The target was a DUF2264 domain-containing protein from Bacillota.

Target sequence: MIKKYFTDLLEKLVLPLKEHYSEECANLYLGHTGAAFEDRTIPMEGFSRVLWGLVPLWVGGENIEDFSEIYAKGLSAGTNPNSKEYWGGFRNYDQKFVEIAAIAYGLLLAPDKLWEPLDDNVKKNLADFLLLSNSYEVSDNNWRLFPVLVNLALKSLSQPYDQHLIDFGLERLDSYYLGNGWYKDGVTEQRDYYIPFALHFYSLIYAKVC

Starting binder sequence: SDSAREVLDLIEALGIVVAIAYIFDDDEVLRELEKLVEEFLKKAKSSGDEEEIQQLLSKFFDFFRRYVFRKRR

Co-folded model of the target and the binder:
Amino acid sequence: MIKKYFTDLLEKLVLPLKEHYSEECANLYLGHTGAAFEDRTIPMEGFSRVLWGLVPLWVGGENIEDFSEIYAKGLSAGTNPNSKEYWGGFRNYDQKFVEIAAIAYGLLLAPDKLWEPLDDNVKKNLADFLLLSNSYEVSDNNWRLFPVLVNLALKSLSQPYDQHLIDFGLERLDSYYLGNGWYKDGVTEQRDYYIPFALHFYSLIYAKVC
Amino acid sequence: SDSAREVLDLIEALGIVVAIAYIFDDDEVLRELEKLVEEFLKKAKSSGDEEEIQQLLSKFFDFFRRYVFRKRR
């Protein structure tokens, strides 16, 4: 009962988004908040962050009609340097580290939806795009989780990956959750995305790796 | 008016609940999850107090830590 209640509610949030993806599906537009949209929004954010809800639905066996095709098309365009919807390269402390973590999460948990349907050239572009992120610096905080997820996904798909980034990130993540700041002073930051993201990532990494 | 970020936050929060439900198929864990979710919905519906919502979120994080780490051993 309660599982179906939350599954139904999540589907009600996700299904209407189908009509708001860009022409090549690499971007999702959820409306405007005035001029702030262009100042702070990476169009990739909408595409990637829906995966935090969509992936669990897929793992639970929900069909979520058309979204597998939308995401295959979006991954094709977003990782292709010749596409108008290419997500671009990386820079140090790039916001895209947050966004590719969601993609890696989906590749780890639902490869039948996000990897297996892709053409070989799209698989290569996606793997190359994710691997490129390893050449750039992430903040030394809970963002250490993002390279862990990316490299675990690459490893699970038999693609080139960086084992050092996995090992180091897991060490740093373990120190954070064993009381290194999160439970000491995090009340205001507990309202932020830290708590749901960190616990979600940690749980799913251990569920899949262990 | 709702922002894009608020919609994404809700999807992520519900996604965590749905993920935990599907990762753990233990009846005891699922019943515990159901109790926590019912408590959360009841208090969030009756309270606009941000501090009470934060306390409920802390109970969810304690639940995730307790069941996720214990059940995989």

All structures and binding effects described here were predicted by computation, and none was measured.

The first mutant changed binder Leu14, which lay in helix 1 against target Phe6, Leu9 and Leu10, to Ser. It ranked about level with the starting design, which remained the reference, the best design so far. The binder shifted, and the serine reached only target Leu10. Since trading a hydrophobic side chain for a small polar one cost nothing evident, the leucine's packing was probably dispensable.

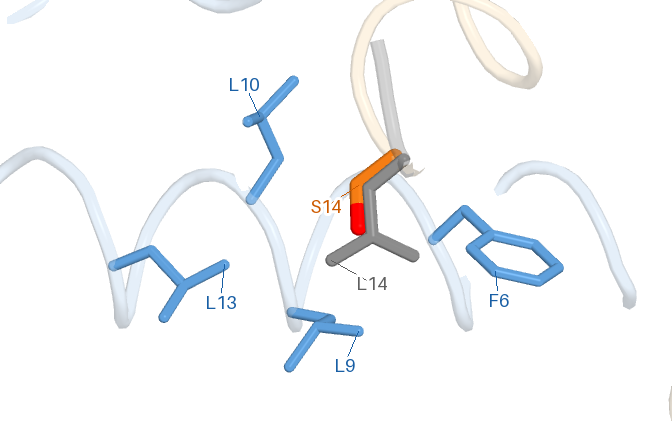
Binder Leu14 to Ser is shown with the old side chain in gray, the new one in orange, and target Phe6, Leu9, Leu10 and Leu13 in blue. In every panel, a dashed line is a polar contact in that particular model; the discussion ignores those that don't recur across predictions.

The next mutant combined binder Leu10 to Ile, Val18 to Ile and Ile20 to Leu in helix 1 with Phe61 to Tyr in helix 3. Binder Leu10 had touched target Leu13, Val18 target Phe6, Leu10 and Pro56, and Phe61 target Pro196, while Ile20 had no steady partner. The combination ranked lower. Ile18 added target Thr7, Leu20 grazed target Ser203 and Tyr61 moved to target Ile195, but Ile10 scarcely reached target Leu13 and binder Ile11 left target Val50. Looser packing along helix 1 may have been responsible, though no single substitution could be blamed.

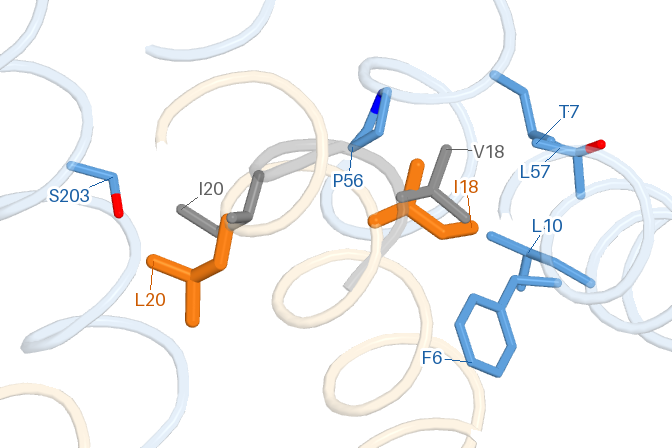
Binder Val18 to Ile and Ile20 to Leu are shown with target Phe6, Thr7, Leu10, Pro56 and Ser203.

Binder Leu33, a helix 2 residue without steady target contact, was changed to Val. The ranking was essentially unchanged. Although the pose shifted, the valine also stayed clear of the target, which probably explained the tolerance.

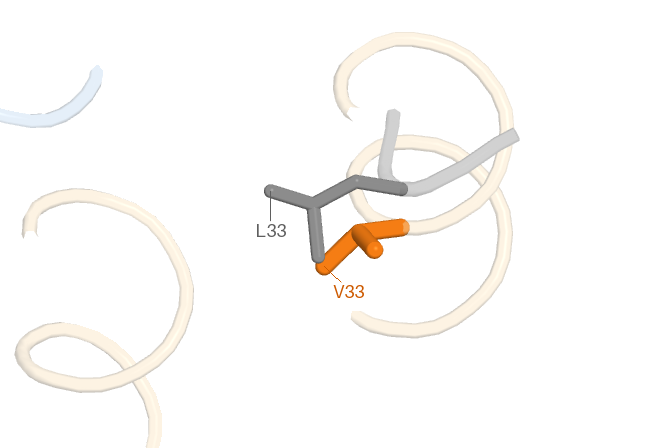
Binder Leu33 to Val is shown with the old binder laid onto the new pose and no target residue near enough to draw.

Binder Val7 to Tyr, Leu14 to Ser, Val18 to Leu and Val68 to Ile were then made together. In helix 1, Val7 had lacked a steady partner, while Leu14 and Val18 had shared the patch around target Phe6 and Leu10; Val68 in helix 3 had met target Ser203. This mutant ranked higher and became the reference. In a shifted pose, Tyr7 lay against target Leu13 and Leu17 and hydrogen-bonded to the Leu13 backbone. Ser14 touched target Phe6 and Leu10, Leu18 added target Lys3, and Ile68 moved to target Leu204. Binder Tyr22 also reached target Val59, and binder Arg65 formed a salt bridge with target Asp174. Tyrosine plausibly suited its site by covering leucines with its ring while its hydroxyl found a polar partner, but its contribution was not isolated.

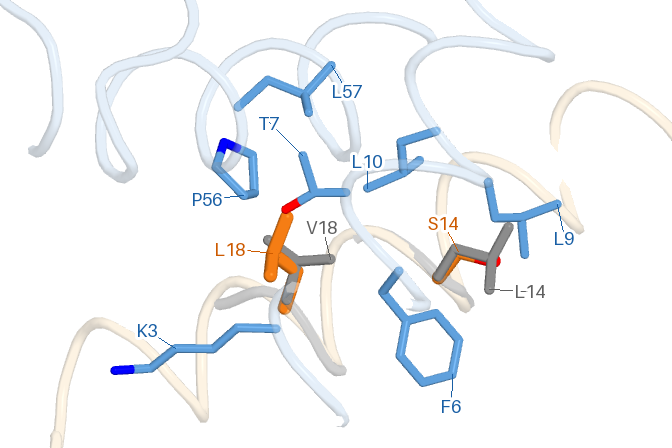
Binder Val18 to Leu and Leu14 to Ser are shown with target Lys3, Phe6, Leu9, Leu10 and Pro56.

On this background, binder Phe64 in helix 3, which made no steady target contact, became Leu. The mutant ranked higher, and the substitution was carried forward. Leu64 only brushed target Ser203, but the binder moved: its Phe61 gained target Leu199 and its Ile68 target Tyr206, while its Ile20 left target Phe201 and its Val37 left target Ile2. The smaller side chain may have helped indirectly, by letting helix 3 settle against the target.

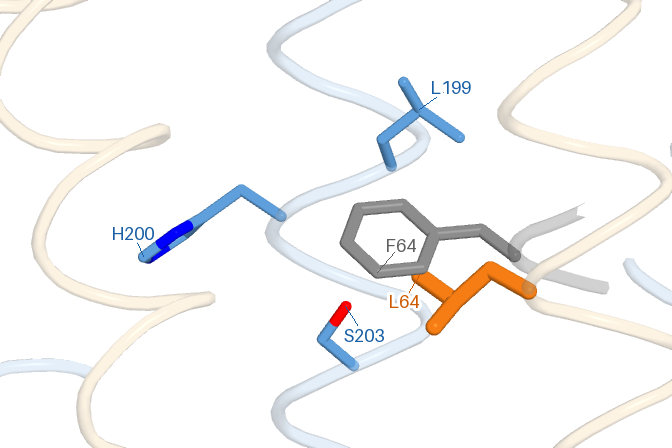
Binder Phe64 to Leu is shown beside target Leu199, His200 and Ser203.

Binder Leu41 to Lys altered a helix 2 residue with no stable target partner. The mutant ranked alongside the reference and was not retained. The lysine made only glancing contact with target Tyr5, and its charge could presumably remain in solvent.

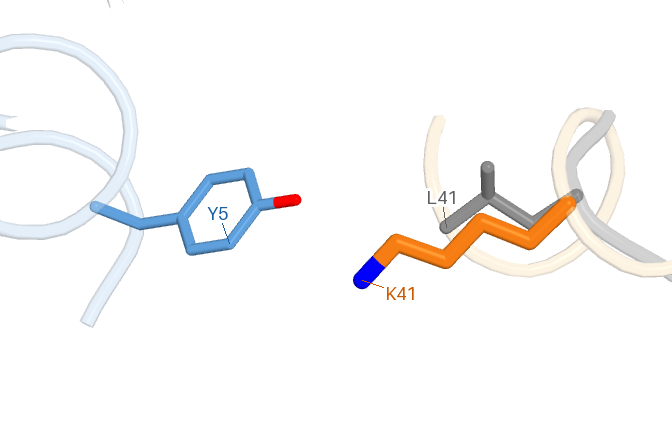
Binder Leu41 to Lys is shown near target Tyr5.

Another mutant joined binder Val37 to Ser in helix 2 with Asp62 to Arg and Arg65 to Gly in helix 3. Val37 had rested on target Phe6, while Asp62, through a backbone hydrogen bond, and Arg65 had both engaged target Tyr177. The result ranked lower. With the pose altered, Ser37 met target Ile2, Arg62 skimmed target Gly186 and Gly65 had no steady contact. Binder Glu12 lost its salt bridge to target Arg49, and binder Ile68 exchanged target Tyr206 for Ser203. The lost contacts and glycine's tendency to destabilize helices could both have contributed.

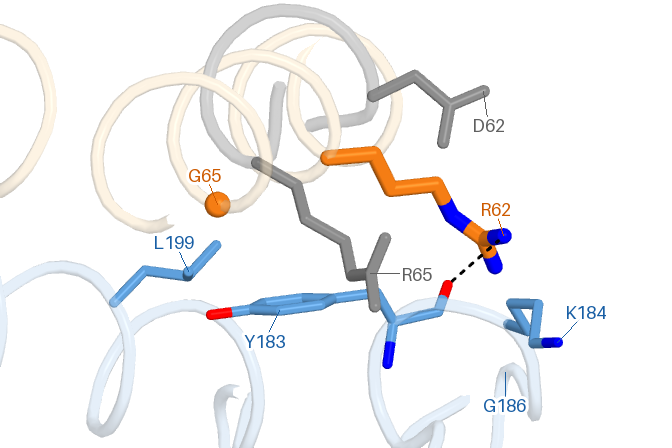
Binder Asp62 to Arg and Arg65 to Gly are shown with target Tyr183, Lys184, Gly186 and Leu199, the old binder laid onto the new pose.

Binder Tyr7 to Pro, Phe24 to Tyr, Gln54 to Ile and Arg65 to Ala came next. Tyr7 had covered target Leu13 and Leu17, and the loop residue Phe24 target Ser203 and Tyr206; in helix 3, Gln54 had grazed target Lys184 and Ile195, and Arg65 had touched target Tyr177. The mutant ranked lower than the reference. The binder shifted, leaving Pro7 and Ile54 without steady partners and Tyr24 just reaching target Leu204, although Ala65 kept target Tyr177. Binder Ala4 also lost target Leu30. Proline was a likely contributor, since it removed the tyrosine's interactions and lacks the amide hydrogen that a helix uses.

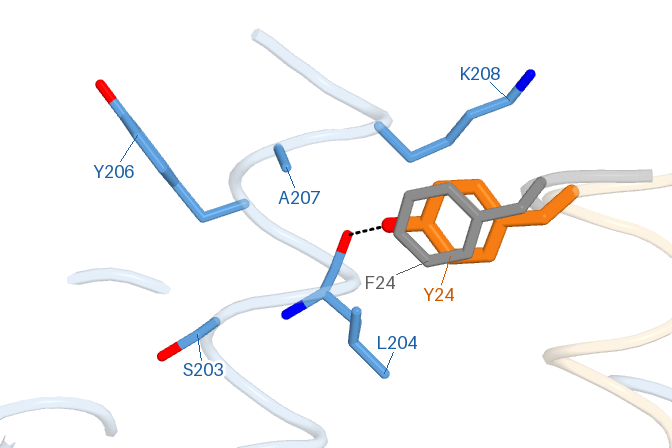
Binder Phe24 to Tyr is shown with target Ser203, Leu204, Tyr206, Ala207 and Lys208.

The following mutant carried binder Glu12 to Gln in helix 1, with Glu50 to Ile and Phe60 to Leu in helix 3. Glu12 had formed a salt bridge with target Arg49 and touched Trp52, Glu50 had paired with target Lys184 and touched Arg191, and Phe60 had lain on target Leu199. It ranked higher and replaced the reference. Gln12 kept only target Trp52, and neither Ile50 nor Leu60 held a steady contact. In the new pose, binder Val37 gained target Ile2, and binder Phe40 and Leu41 gained target Tyr5, while binder Ser14 and Asp25 lost target Phe6 and Lys3, respectively. Exposed salt bridges often contribute little, so the added helix 2 packing may have outweighed their loss; which substitution mattered was unresolved.

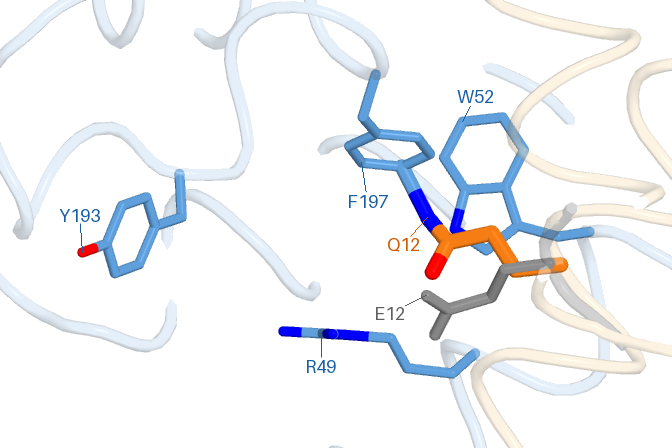
Binder Glu12 to Gln is shown with target Arg49, Trp52, Tyr193 and Phe197.

Binder Ser3, at the start of helix 1 and without a steady partner, was changed to Thr. No clear change in rank followed, and the reference stood. Threonine just reached target Phe37, probably too lightly to matter.

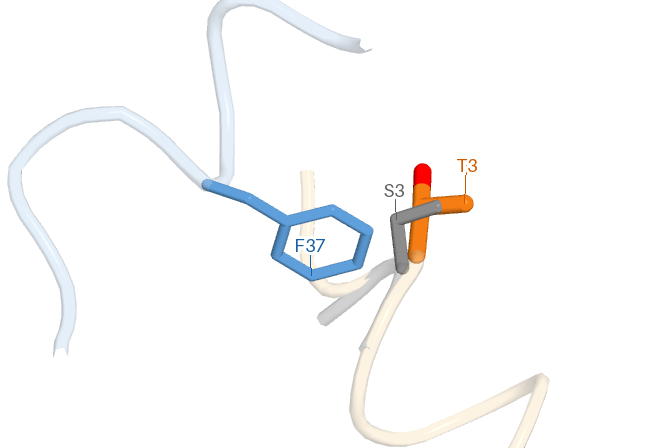
Binder Ser3 to Thr is shown near target Phe37.

Binder Arg65, by then in only light contact with target Tyr177, Leu178 and Trp182, was changed to Ile. The two designs ranked about equally, so arginine stayed. Isoleucine settled against target Tyr177, and binder Ser14 regained target Phe6. A positive charge at position 65 thus seemed unnecessary in this background.

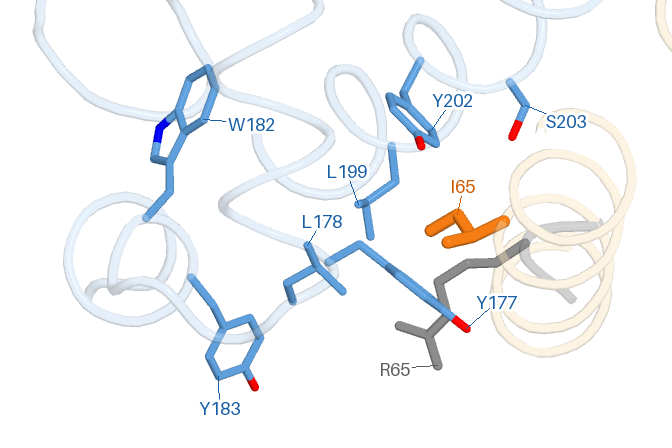
Binder Arg65 to Ile is shown with target Tyr177, Leu178, Trp182 and their neighbors.

Binder Glu34 to Phe and Phe40 to Leu in helix 2 were combined with Ser46 to Ala and Ser47 to Ile in the adjoining loop. Glu34 had touched target Ile2 and Phe40 target Tyr5; both serines had brushed that tyrosine, and Ser47 also target Leu9. This mutant ranked far lower. Phe34 kept target Ile2, but the other new residues had no steady contact. The binder moved, separating its Leu33 from target Ile2 and its Ile53 from target Phe6. Weaker packing on the target's first helix probably outweighed gains that included polar contacts with target Lys3 and Lys208.

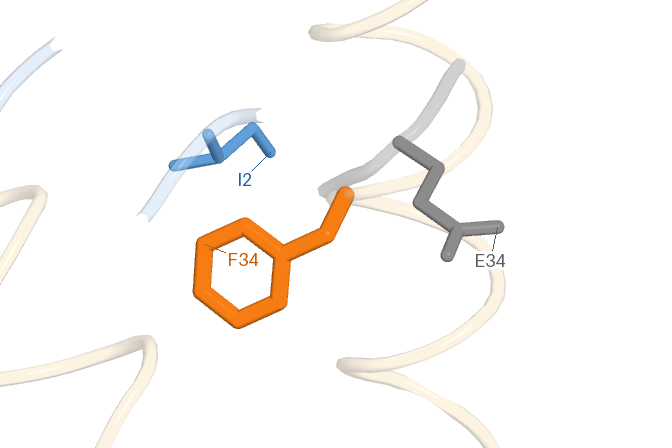
Binder Glu34 to Phe is shown beside target Ile2.

Binder Arg5 to Gln and Leu8 to Ala in helix 1 were tested with Leu33 to Ala and Phe40 to Leu. Arg5 had formed a salt bridge with target Glu45, Leu8 had touched target Leu30 and Arg49, Leu33 target Ile2, and Phe40 target Tyr5. Together they ranked lower. Gln5 merely skimmed target Glu45, Arg49 and Arg191, Ala8 kept only target Arg49, Ala33 hardly reached target Ile2, and Leu40 lost its partner. Removing a charge pair and hydrophobic bulk at once likely loosened the interface.

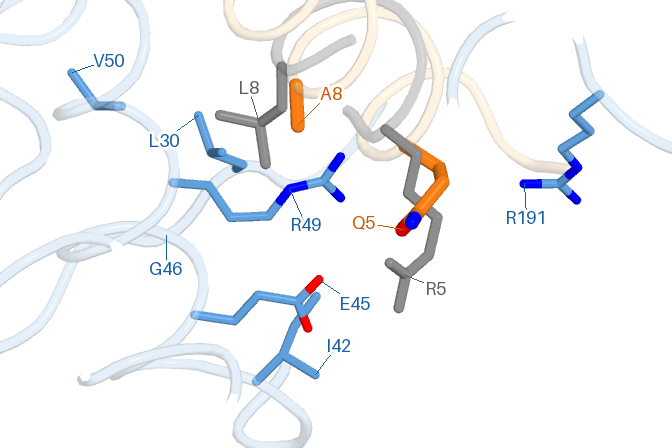
Binder Arg5 to Gln and Leu8 to Ala are shown with target Leu30, Glu45, Arg49 and Arg191.

A further mutant comprised binder Tyr7 to Ile, Gln12 to Asp, Val17 to Phe and Ser47 to Phe. Tyr7 had engaged target Leu13 and Leu17, Gln12 target Trp52, and Val17 in helix 1 target Phe6, while Ser47 had grazed target Tyr5 and Leu9. Relative to the reference, it ranked lower. Binder Asp12 and Asp9 formed salt bridges with target Arg49, Phe17 kept target Phe6, and Phe47 lay across target Tyr5, Phe6 and Leu9. However, Ile7 had no steady partner, binder Phe40 and Leu41 left target Tyr5, and binder Ile53 left target Phe6. The new interactions apparently did not repay these losses.

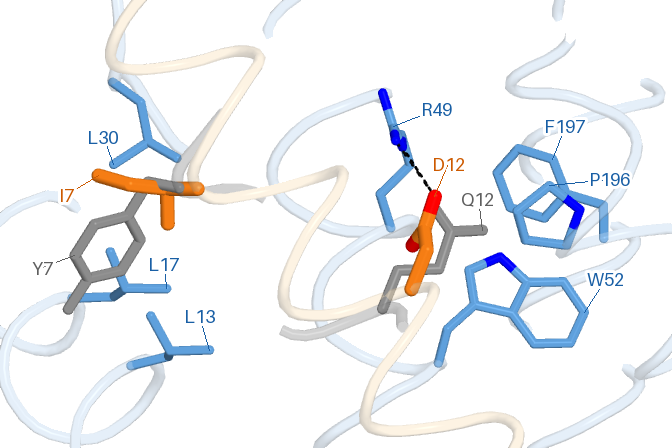
Binder Gln12 to Asp and Tyr7 to Ile are shown with target Leu13, Leu17, Arg49, Trp52 and Phe197.

Binder Tyr7 to Leu, Ile16 to Asp, Val17 to Trp and Leu33 to Trp were introduced together. Tyr7 had contacted target Leu13 and Leu17, Ile16 in helix 1 target Phe197 and His200, Val17 target Phe6, and Leu33 target Ile2. The resulting design ranked far lower. Leu7 kept target Leu13 without the hydrogen bond, Asp16 lay against target Phe197 and Phe201, Trp17 met target Phe6 and Phe197, and Trp33 grazed target Ile2. The shifted binder gained contacts at target Trp182 but lost packing on target Tyr5 and Leu109. A carboxylate among aromatic rings and crowding by tryptophan were both plausible causes.

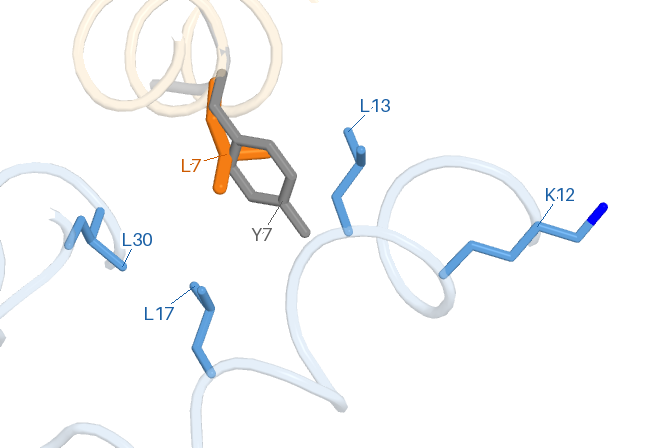
Binder Tyr7 to Leu is shown with target Lys12, Leu13, Leu17 and Leu30.

Binder Val17, which rested on target Phe6, was changed alone to Asp. The mutant ranked far lower than the reference. Aspartate stayed against the same ring, where its charge probably gave up hydration without gaining a partner. The pose shifted, and despite some new contacts, binder Phe40 left target Tyr5, binder Ile53 left target Phe6, and binder Arg72 lost its salt bridge to target Asp174.

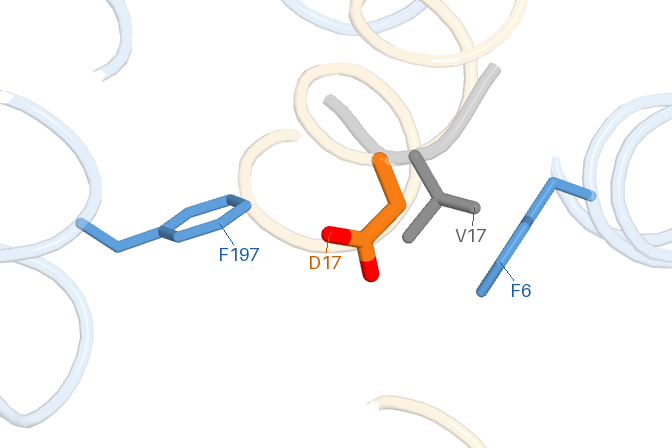
Binder Val17 to Asp is shown with target Phe6 and Phe197.

The best design overall carried Val7 to Tyr, Glu12 to Gln, Leu14 to Ser, Val18 to Leu, Glu50 to Ile, Phe60 to Leu, Phe64 to Leu and Val68 to Ile. It ranked far higher than the starting design, and its interface was predicted with confidence.

Final binder sequence: SDSAREYLDLIQASGIVLAIAYIFDDDEVLRELEKLVEEFLKKAKSSGDIEEIQQLLSKLFDFLRRYIFRKRR

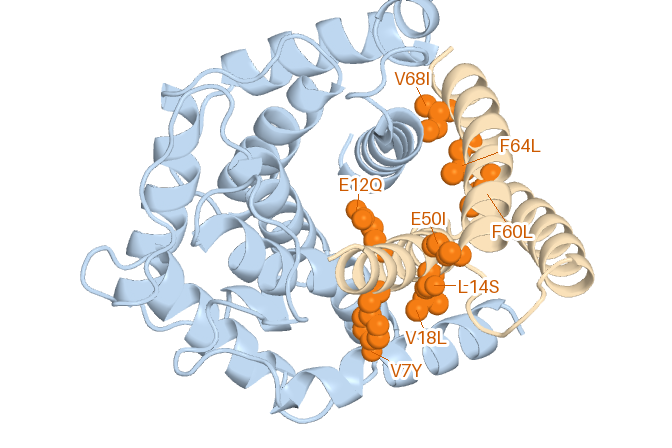
The final complex is shown with the target in pale blue, the binder in pale orange and the side chains that differ from the start as orange spheres.

The predictions favored a largely hydrophobic interface led by binder helix 1, with Tyr7 on target Leu13 and Leu17, Leu8 on target Leu30, Ile11 on target Val50, Ile16 on target Phe197, and Val17 and Leu18 on target Phe6. Nonpolar side chains at binder positions 33, 37, 40, 41 and 53 covered target Ile2, Tyr5 and Phe6, while binder Phe61 and Ile68 met target Leu199 and Tyr206. Binder Arg5 and Arg72 supplied charge pairs with target Glu45 and Asp174. Leucine in place of phenylalanine at binder position 64 was the only gain traced to a single substitution, whereas positions 3, 14 and 65 tolerated the single changes tried.

The predictions argued most directly against aspartate at binder position 17. Less certainly, because the substitutions came in groups, they disfavored aromatic bulk there, aspartate at position 16, replacement of binder Tyr7 or Phe40, and proline or glycine within the helices. Overall, they favored preserving packing on the target's first helix over adding salt bridges to target Arg49.